A minibinder for a 6-pyruvoyl tetrahydropterin synthase family protein

The binder covers a surface made of the target's N-terminal strand, a later strand and the start of the helix that follows it. Exposed backbone edges run beside a patch of nonpolar side chains, with charged residues around the rim. The target is a 6-pyruvoyl tetrahydropterin synthase family protein from a Thermoplasmatota archaeon, and the binder is 64 residues long. All structures and binding effects here are computed, not measured.

Target sequence: MNSIRLELDGWEKSITFSACHILPGHEKCGRMHGHNYAIHLRIEGEPKGKGVVYDFVPIKTKLKEIAERFDHGVLIPAGSENVNIKEDEVLFEIEEDRYIFPKTDSIIMDLERTTAEYLAKYILEKIIEEMRFPDNIKAVEIGVDESRGQGAWARRELDE

Starting binder: GDDDDDYFILYVWFDDDGNLYAEAEAANKRVEFDVDGDEVTIRVYDDDDDDDDYFLSLTASRIK

Predicted starting complex, target first:
């Protein structure tokens, strides 16, 4: 019971982005709509030597870069049956409705839905693939809020 | 790799009485610590000109 949580609140430091999406099958979210999102980080570690030790510059920089990449975009789930990615545009079809987006406005993501849960997992996977964590760090969590107090978290336990 | 750019290394531990402590090693940053109960808030500001641009705000707490 000697673990420490370090938490970065994305609302407090403008790790935020404005984006829009469509969630097929949802009554209200099945229409095109947008959110102001925030990305949160939790790092959990067990103290060794001088405690839990971590350099927050690289991970903050990376989270900020991710937020900037999504900002002012249309979040497009490449794994969705509703999505057809063409040379210059993205077609999103739901029953009889067609949405056509410039490819340059589209944030094409290798995932099946753009719910907060899927976005959190997507961002977490990017962080785990691209960042290094010293041995004293035991878990990493990414939170994605669609508004203050409304979001989802994804967690990865680090080996050892 | 070989740059001497910005860094902010946070050290967090418990003393013998179970109190939470934090220290930082930072480049081009000003760091403030605020203890409130069992939580430590760490605010990090860029060492930038006269602008009041802060880099990040963190909380450290015990997990039971």
């Amino acid at each position: 019971m000697n673990s420490i949580r370090l938490e970065l609140d994305g609302w407090e430091k403008s790790i935020t982005f404005s984006a829009c999406h469509i969630l097929p099958g949802h009554e209200k979210c099945g229409r095109m709509h947008g959110h102001n999102y925030a990305i949160h980080l939790r790092i959990e570690g067990e103290p060794k030597g001088k405690g839990v030790v971590y350099d927050f510059v690289p991970i903050k920089t990376k989270l900020k870069e991710i937020a900037e990449r999504f900002d002012h975009g249309v979040l497009i789930p490449a794994g969705s049956e509703n999505v057809n990615i063409k040379e210059d545009e993205v077609l999103f079809e739901i029953e009889e409705d067609r949405y056509i987006f410039p490819k340059t406005d589209s944030i094409i993501m290798d995932l099946e839905r753009t719910t907060a849960e899927y976005l959190a997992k997507y961002i977490l996977e990017k962080i785990i693939e691209e960042m290094r964590f010293p041995d004293n760090i035991k878990a990493v969590e990414i939170g994605v809020d669609e508004s203050r107090g409304q979001g989802a978290w994804a967690r990865r336990e680090l080996d050892e | 790799g070989d740059d001497d750019d910005d860094y902010f290394i946070l050290y967090v531990w418990f003393d013998d009485d179970g109190n939470l402590y934090a220290e930082a090693e930072a480049a081009n940053k000003r760091v403030e610590f605020d203890v409130d109960g069992d939580e430590v808030t760490i605010r990090v500001y860029d060492d930038d000109d006269d602008d009041d641009d802060y880099f990040l705000s963190l909380t450290a707490s015990r997990i039971k």

The binder's first strand pairs with target Val52 to Phe56, and its fifth with target Ser3 to Glu7. Each candidate changes binder residues in the parent sequence, the best design so far, and is compared with it.

The first candidate combines Phe8Gln and Val12Glu. Phe8 rests against target Phe56, and Val12 against target Ile4 and Leu6. The pair is predicted to be severely damaging, leaving no reliable bound structure. Burying a charge among nonpolar side chains is a likely cost, though losing the ring may contribute.

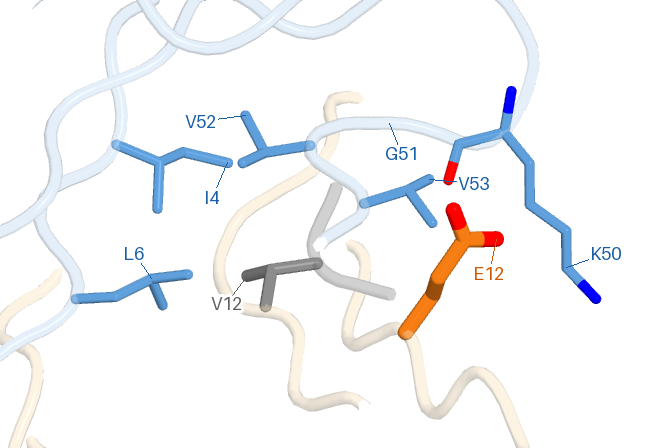
Val12Glu overlaid on the parent pose near target Ile4, Leu6 and Val52, with the old side chain gray, the new one orange and target residues blue. Here and below, any dashes link polar atoms that lie close in one sampled model; the discussion ignores those that don't recur across predictions.

Phe14Tyr and Leu58Gln alter a ring touching target Asn2, Ile4 and Pro47, and a leucine touching target Leu8 and Phe56. Heavy damage is predicted, and the binder's placement becomes uncertain. Glutamine's amide probably finds little to hydrogen-bond with there.

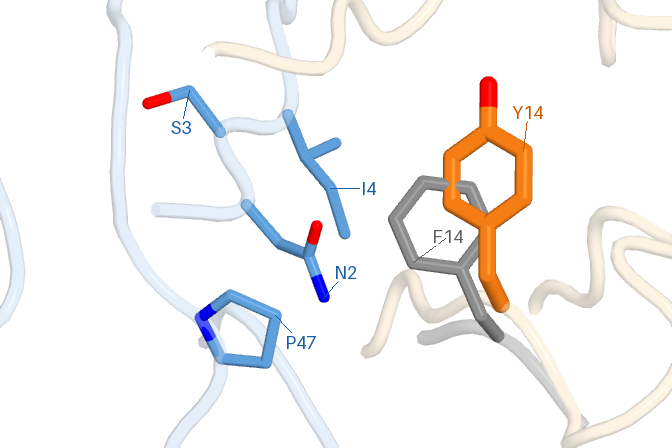
Phe14Tyr beside target Asn2, Ile4 and Pro47.

In the next candidate, Ile9Leu replaces a contact with target Asp55, and Leu58Phe one with target Leu8 and Phe56. Although both keep nonpolar character, they are predicted to be very damaging, with no dependable complex. A rigid ring may crowd position 58, and leucine favors strands less than isoleucine does.

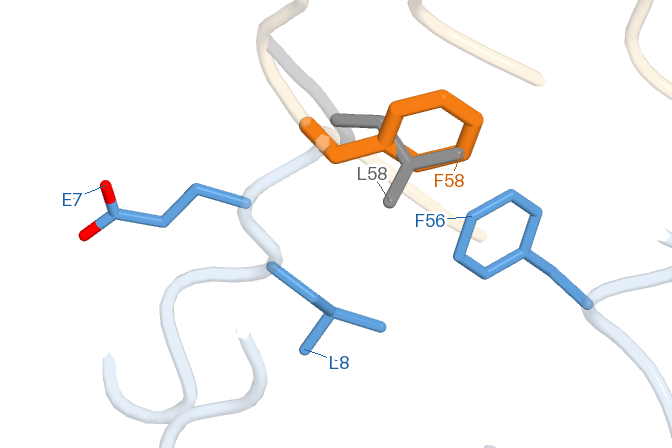
Leu58Phe beside target Leu8 and Phe56.

Leu10Arg comes with Leu56Val. Leu10 meets target Leu6 and Phe56, while Leu56 lies against target Leu8 and Lys60. The prediction is severely damaging, and no clear binding mode emerges. Arginine would bring a long, charged side chain into the nonpolar center, which seems the likelier problem.

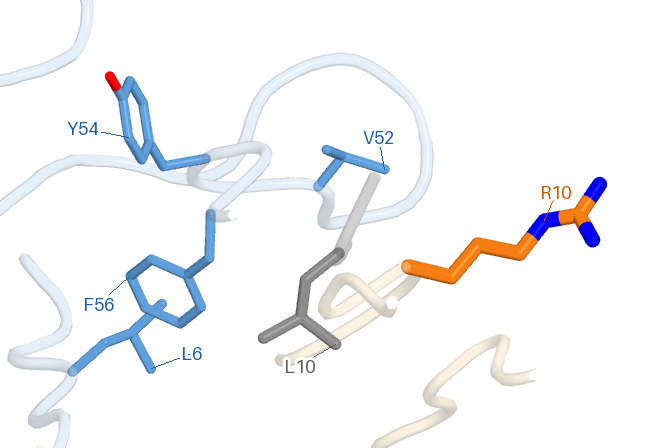
Leu10Arg beside target Leu6, Tyr54 and Phe56.

Asp6Glu, Tyr7Phe and Val12Glu follow. Asp6 and Tyr7 only graze target Val57, with Tyr7 also near target Asp55, whereas Val12 sits on target Ile4 and Leu6. This set is predicted to be strongly damaging, without a trustworthy pose. Since the other changes are mild and peripheral, suspicion falls again on glutamate at 12.

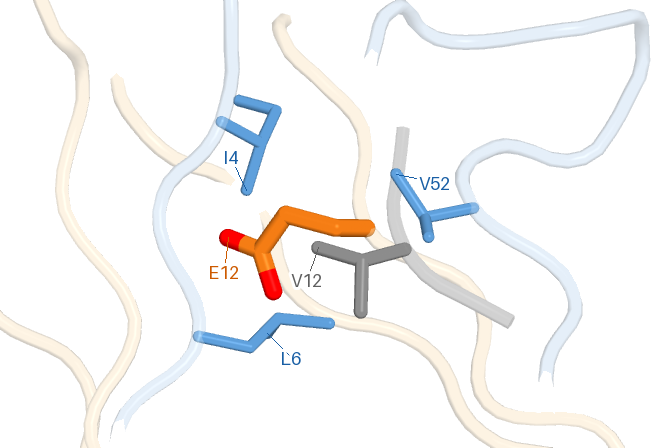
Val12Glu beside target Ile4, Leu6 and Val52.

Leu10Val and Leu58Val shorten the two leucines flanking target Phe56, which also touch target Leu6 and Leu8, respectively. They are predicted to be tolerated, with no real gain, so the parent sequence stays. Both valines still reach Phe56, and Val58 takes over the Leu6 contact. Small, beta-branched side chains apparently suffice here.

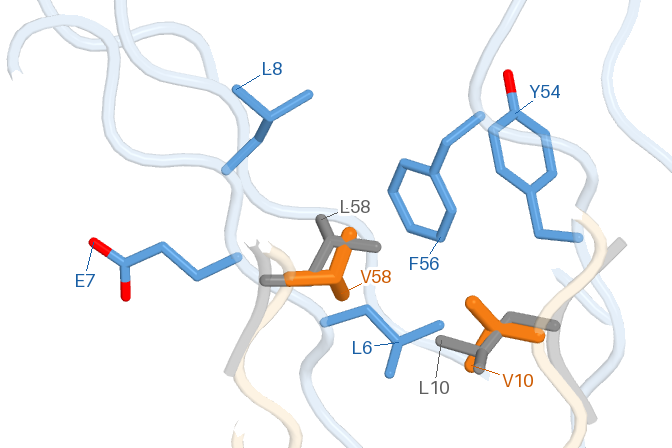
Leu10Val and Leu58Val near target Leu6, Leu8 and Phe56.

Another candidate joins Asp6Glu, at the fringe near target Val57, with Phe14Gln and Leu20Gln. Phe14 and Leu20 both cover target Ile4. The combination is predicted to be highly damaging, and the complex is no longer well defined. Two amides presumably make a poor cover for isoleucine.

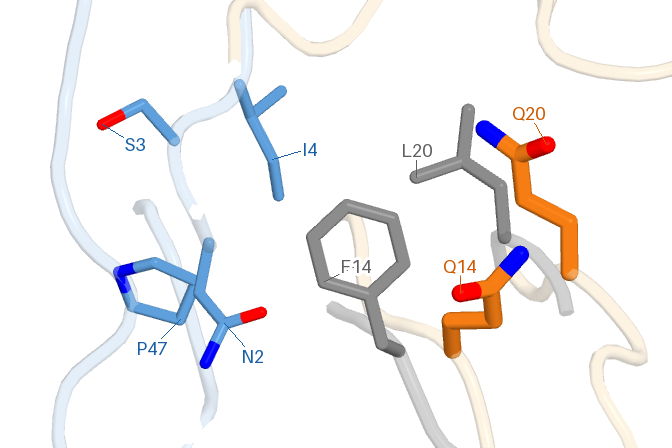
Phe14Gln and Leu20Gln overlaid on the parent pose near target Ile4 and Pro47.

Phe55Tyr and Leu58Ile both fall in the fifth strand. Phe55 leans on target Val57 and Lys60, and Leu58 on target Leu8 and Phe56. The pair is predicted to be advantageous and enters the parent sequence. Tyr55 keeps the old contacts, Ile58 trades target Leu8 for Leu6, and binder Tyr54 now meets target Glu12. Isoleucine may steady the strand, and a hydroxyl may suit the rim, but their effects cannot be separated.

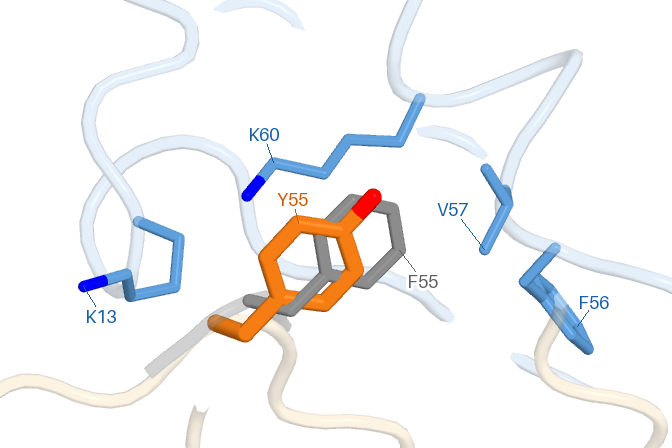
Phe55Tyr beside target Val57 and Lys60.

Next come Val12Ile, Tyr55Phe and Ser61Ala. Val12 touches target Ile4 and Leu6, Tyr55 touches target Val57 and Lys60, and Ser61 pairs through its backbone with target Arg5. These modest changes are predicted to be severely damaging. Most contacts survive, although Phe55 shifts its backbone hydrogen bond from target Lys60 to Lys13, and binder Phe14 leaves target Pro47. Crowding at 12 is possible, but the contacts hardly explain so large a loss.

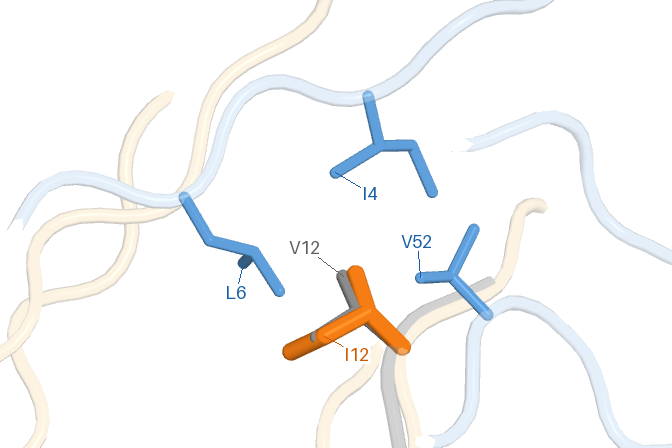
Val12Ile beside target Ile4, Leu6 and Val52.

Leu56Arg and Ile58Pro replace side chains lying on target Leu8 and Lys60, and on target Leu6 and Phe56, respectively. Major damage is predicted, with no credible docking. Proline lacks a backbone NH and probably distorts the strand, while arginine would approach a like charge on Lys60.

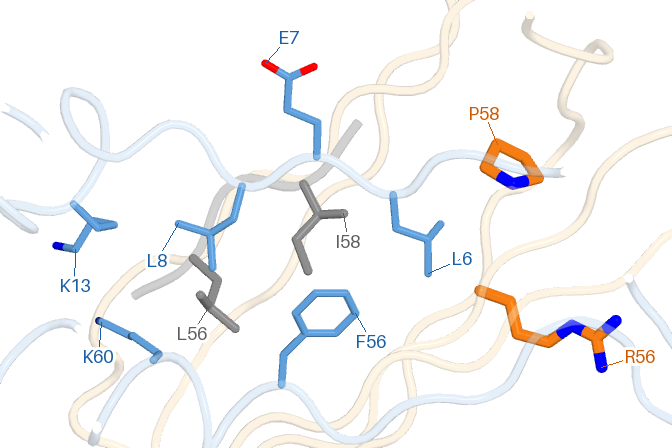
Leu56Arg and Ile58Pro overlaid on the parent pose near target Leu8, Phe56 and Lys60.

Phe8Val, Leu10Val and Val12Ala shrink three side chains along the first strand, which together cover target Phe56, Leu6 and Ile4. The trio is predicted to be advantageous and is carried forward. Val8 touches target Val57, Val10 keeps its partners, and Ala12 retains Ile4 but gives up Leu6. Binder Ser57 gains backbone pairing with target Asp9, and binder Asp53 reaches target Lys13. Less bulk may let the binder settle closer, though no single change can take the credit.

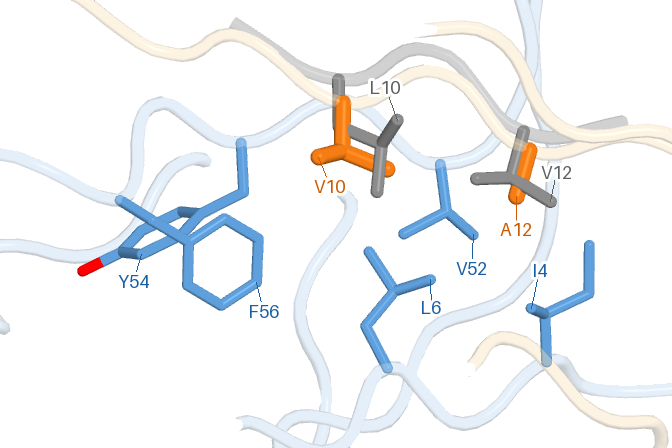
Val12Ala and Leu10Val near target Ile4, Leu6 and Phe56.

Ala12Ile, Leu20Ile and Ile63Leu change three residues touching target Ile4, with Ile63 also spanning target Ser3, Arg5 and Glu44. The result is predicted to be damaging. Ile12 reaches target Leu6, but binder Val10 loses it, and neither Ile20 nor Leu63 holds Ile4. Thinner coverage of that residue is a plausible cause.

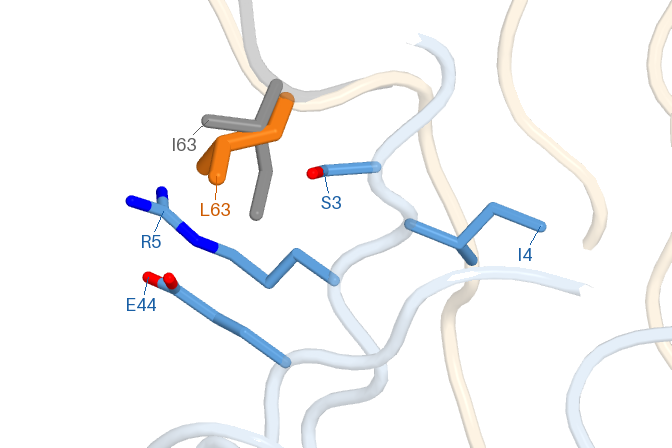
Ile63Leu beside target Ser3, Ile4, Arg5 and Glu44.

A further candidate carries Ala12Lys, Tyr54Leu and Ser57Arg. Ala12 faces target Ile4, Tyr54 touches target Glu12, and Ser57 pairs with the backbone of target Asp9. It is predicted to be very damaging, and the binder finds no settled position. Like glutamate, lysine at 12 would probably bury an unpaired charge.

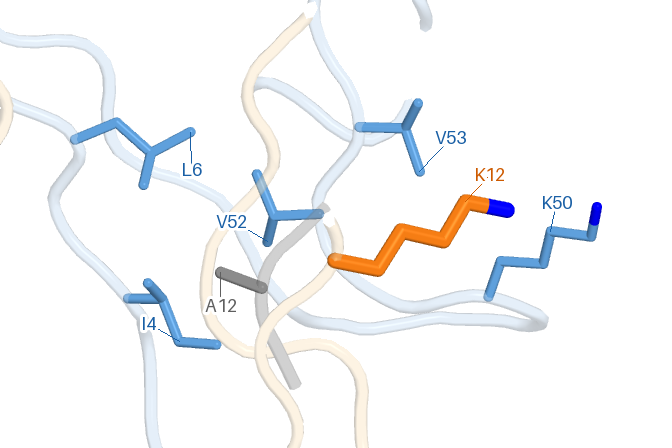
Ala12Lys overlaid on the parent pose near target Ile4, Leu6 and Val52.

Phe14Thr, Tyr54Arg and Ser57Asp act at the ends of the interface, where Phe14 covers target Asn2 to Ile4 and Pro47, Tyr54 meets target Glu12, and Ser57 adjoins target Asp9. They are predicted to be tolerated, leaving the parent sequence in place. Thr14 only brushes the target, Arg54 has no lasting partner, and Asp57 keeps its backbone bond despite the neighboring negative charge. The original side chains seem dispensable.

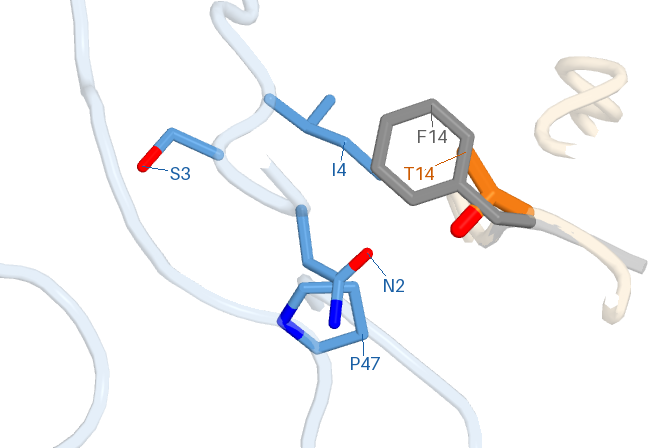
Phe14Thr beside target Asn2, Ile4 and Pro47.

With Ile9Ala and Tyr55Trp, the residue on target Asp55 shrinks and the ring on target Val57 and Lys60 grows. The prediction is damaging. Ala9 makes only glancing contact, and although Trp55 keeps its partners, binder Ser57 loses its pairing with target Asp9. Either a weaker first strand or a bulkier ring could be responsible.

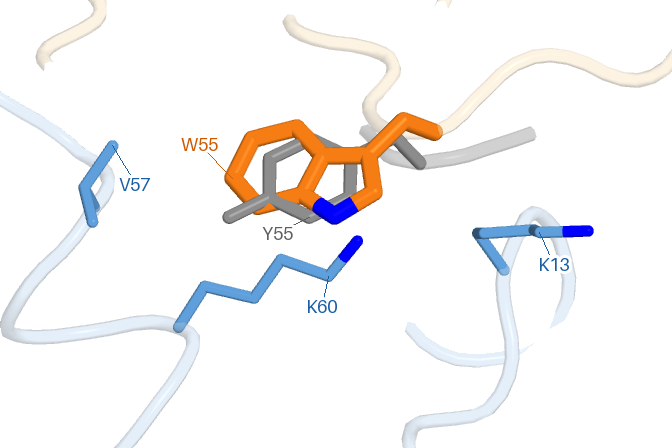
Tyr55Trp beside target Lys13, Val57 and Lys60.

Tyr11His, Ser57Asn and Ile63Met are tested together. Tyr11 lies on target Lys50 and Val53, Ser57 pairs with target Asp9, and Ile63 spans target Ser3 to Arg5 and Glu44. All three together are predicted to be tolerated, and none is kept. His11 hydrogen-bonds to the Lys50 backbone, Asn57 preserves the pairing, and Met63 loses only Ile4. Small gains and losses may cancel.

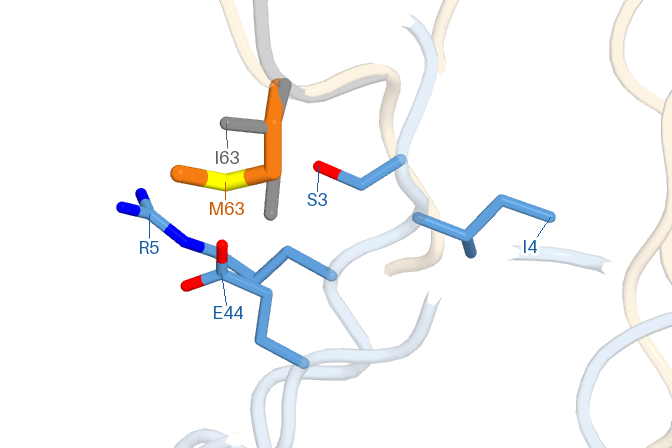
Ile63Met beside target Ser3, Arg5 and Glu44.

Val10Asn, Ala12Val and Ile63Asn alter contacts with target Leu6 and Phe56 at position 10, and with target Ile4 at the other two. This is predicted to be severely damaging. Asn63 hydrogen-bonds to target Ser3 and Glu44, and Val12 reaches Leu6, but Asn10 keeps only its backbone pairing. The new polar bonds apparently cannot repay the lost nonpolar contact.

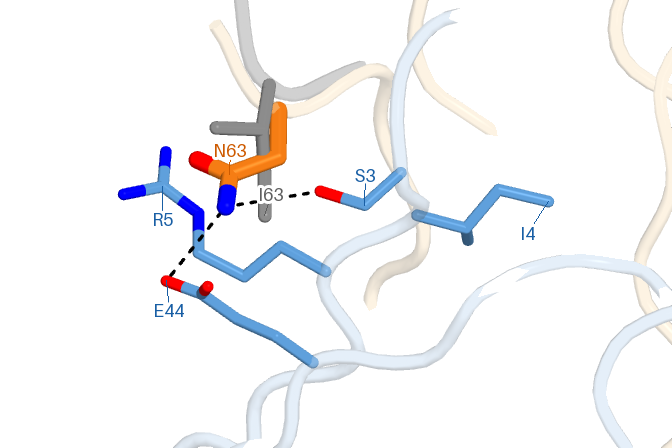
Ile63Asn beside target Ser3, Arg5 and Glu44.

Ala12Tyr is paired with Trp13Met. Ala12 sits against target Ile4, while Trp13 skims target Ile4, Lys50 and Gly51. The changes are predicted to be highly damaging, with no convincing bound arrangement. Tyrosine is probably too large for position 12, although losing tryptophan could also affect the binder's fold.

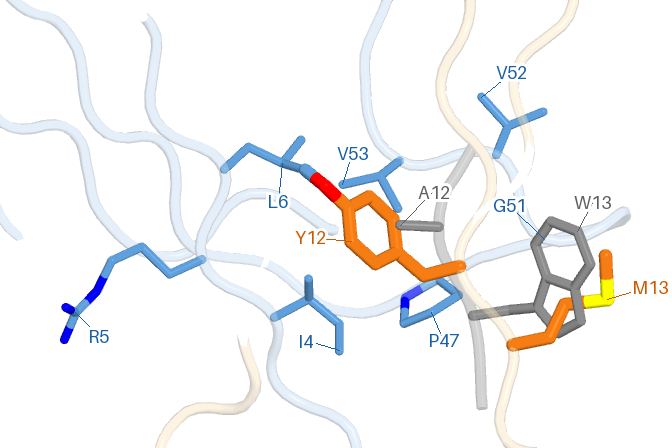
Ala12Tyr and Trp13Met near target Ile4, Leu6, Gly51 and Val52.

Ile9His, Leu56Gln and Ser61Trp replace residues that meet target Asp55, target Leu8 and Lys60, and the target Arg5 backbone, respectively. Severe damage is predicted. Those contacts persist and Trp61 adds target Glu7, yet binder Ser57 unpairs from target Asp9 and binder Ile63 leaves target Ile4. The fifth strand may sit less well, perhaps because glutamine suits Leu8 poorly.

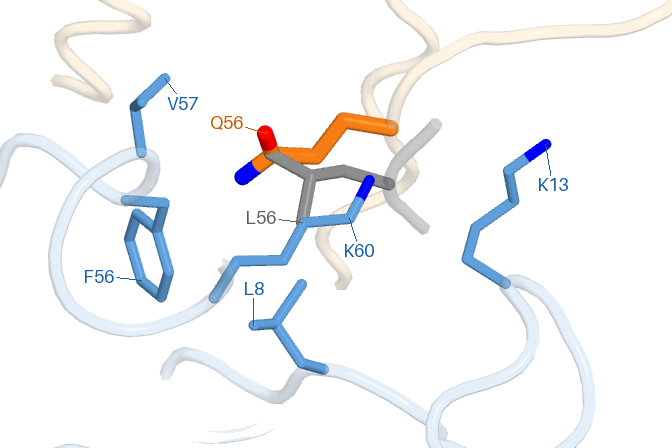
Leu56Gln beside target Leu8, Phe56 and Lys60.

The best design carries Phe8Val, Leu10Val, Val12Ala, Phe55Tyr and Leu58Ile. It is predicted to bind far better than the starting design, with a confidently modelled interface.

Final binder: GDDDDDYVIVYAWFDDDGNLYAEAEAANKRVEFDVDGDEVTIRVYDDDDDDDDYYLSITASRIK

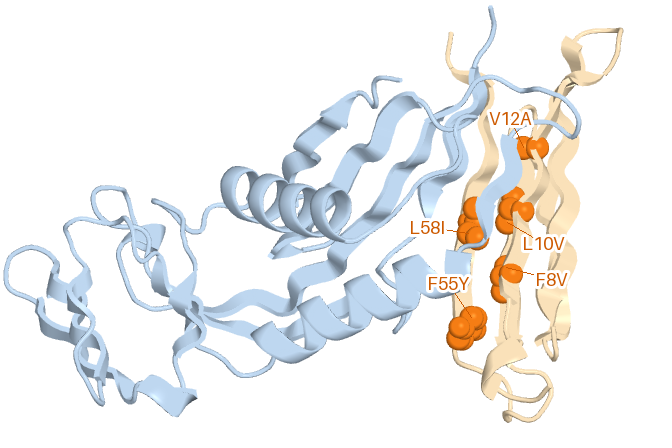
The final complex, with the target pale blue, the binder pale orange and side chains that differ from the start as orange spheres.

The predictions favor two paired strands, with binder positions 8, 10 and 12 bonding to the backbone of target Phe56, Tyr54 and Val52, and positions 57, 59, 61 and 63 to target Asp9, Glu7, Arg5 and Ser3. Between them, compact nonpolar side chains suit target Ile4, Leu6 and Phe56: valine at binder positions 8 and 10, alanine at 12 and isoleucine at 58. The best design also keeps binder Ile9, Leu20, Leu56 and Ile63, with Tyr55 against target Val57 and Lys60. Binder positions 11, 14, 54 and 57 allow some variation.

Because changes always come in groups, individual preferences remain inferences. The predictions argue against charged or polar residues at binder positions 10, 12, 56 and 58, large side chains at 12, and a ring or proline at 58.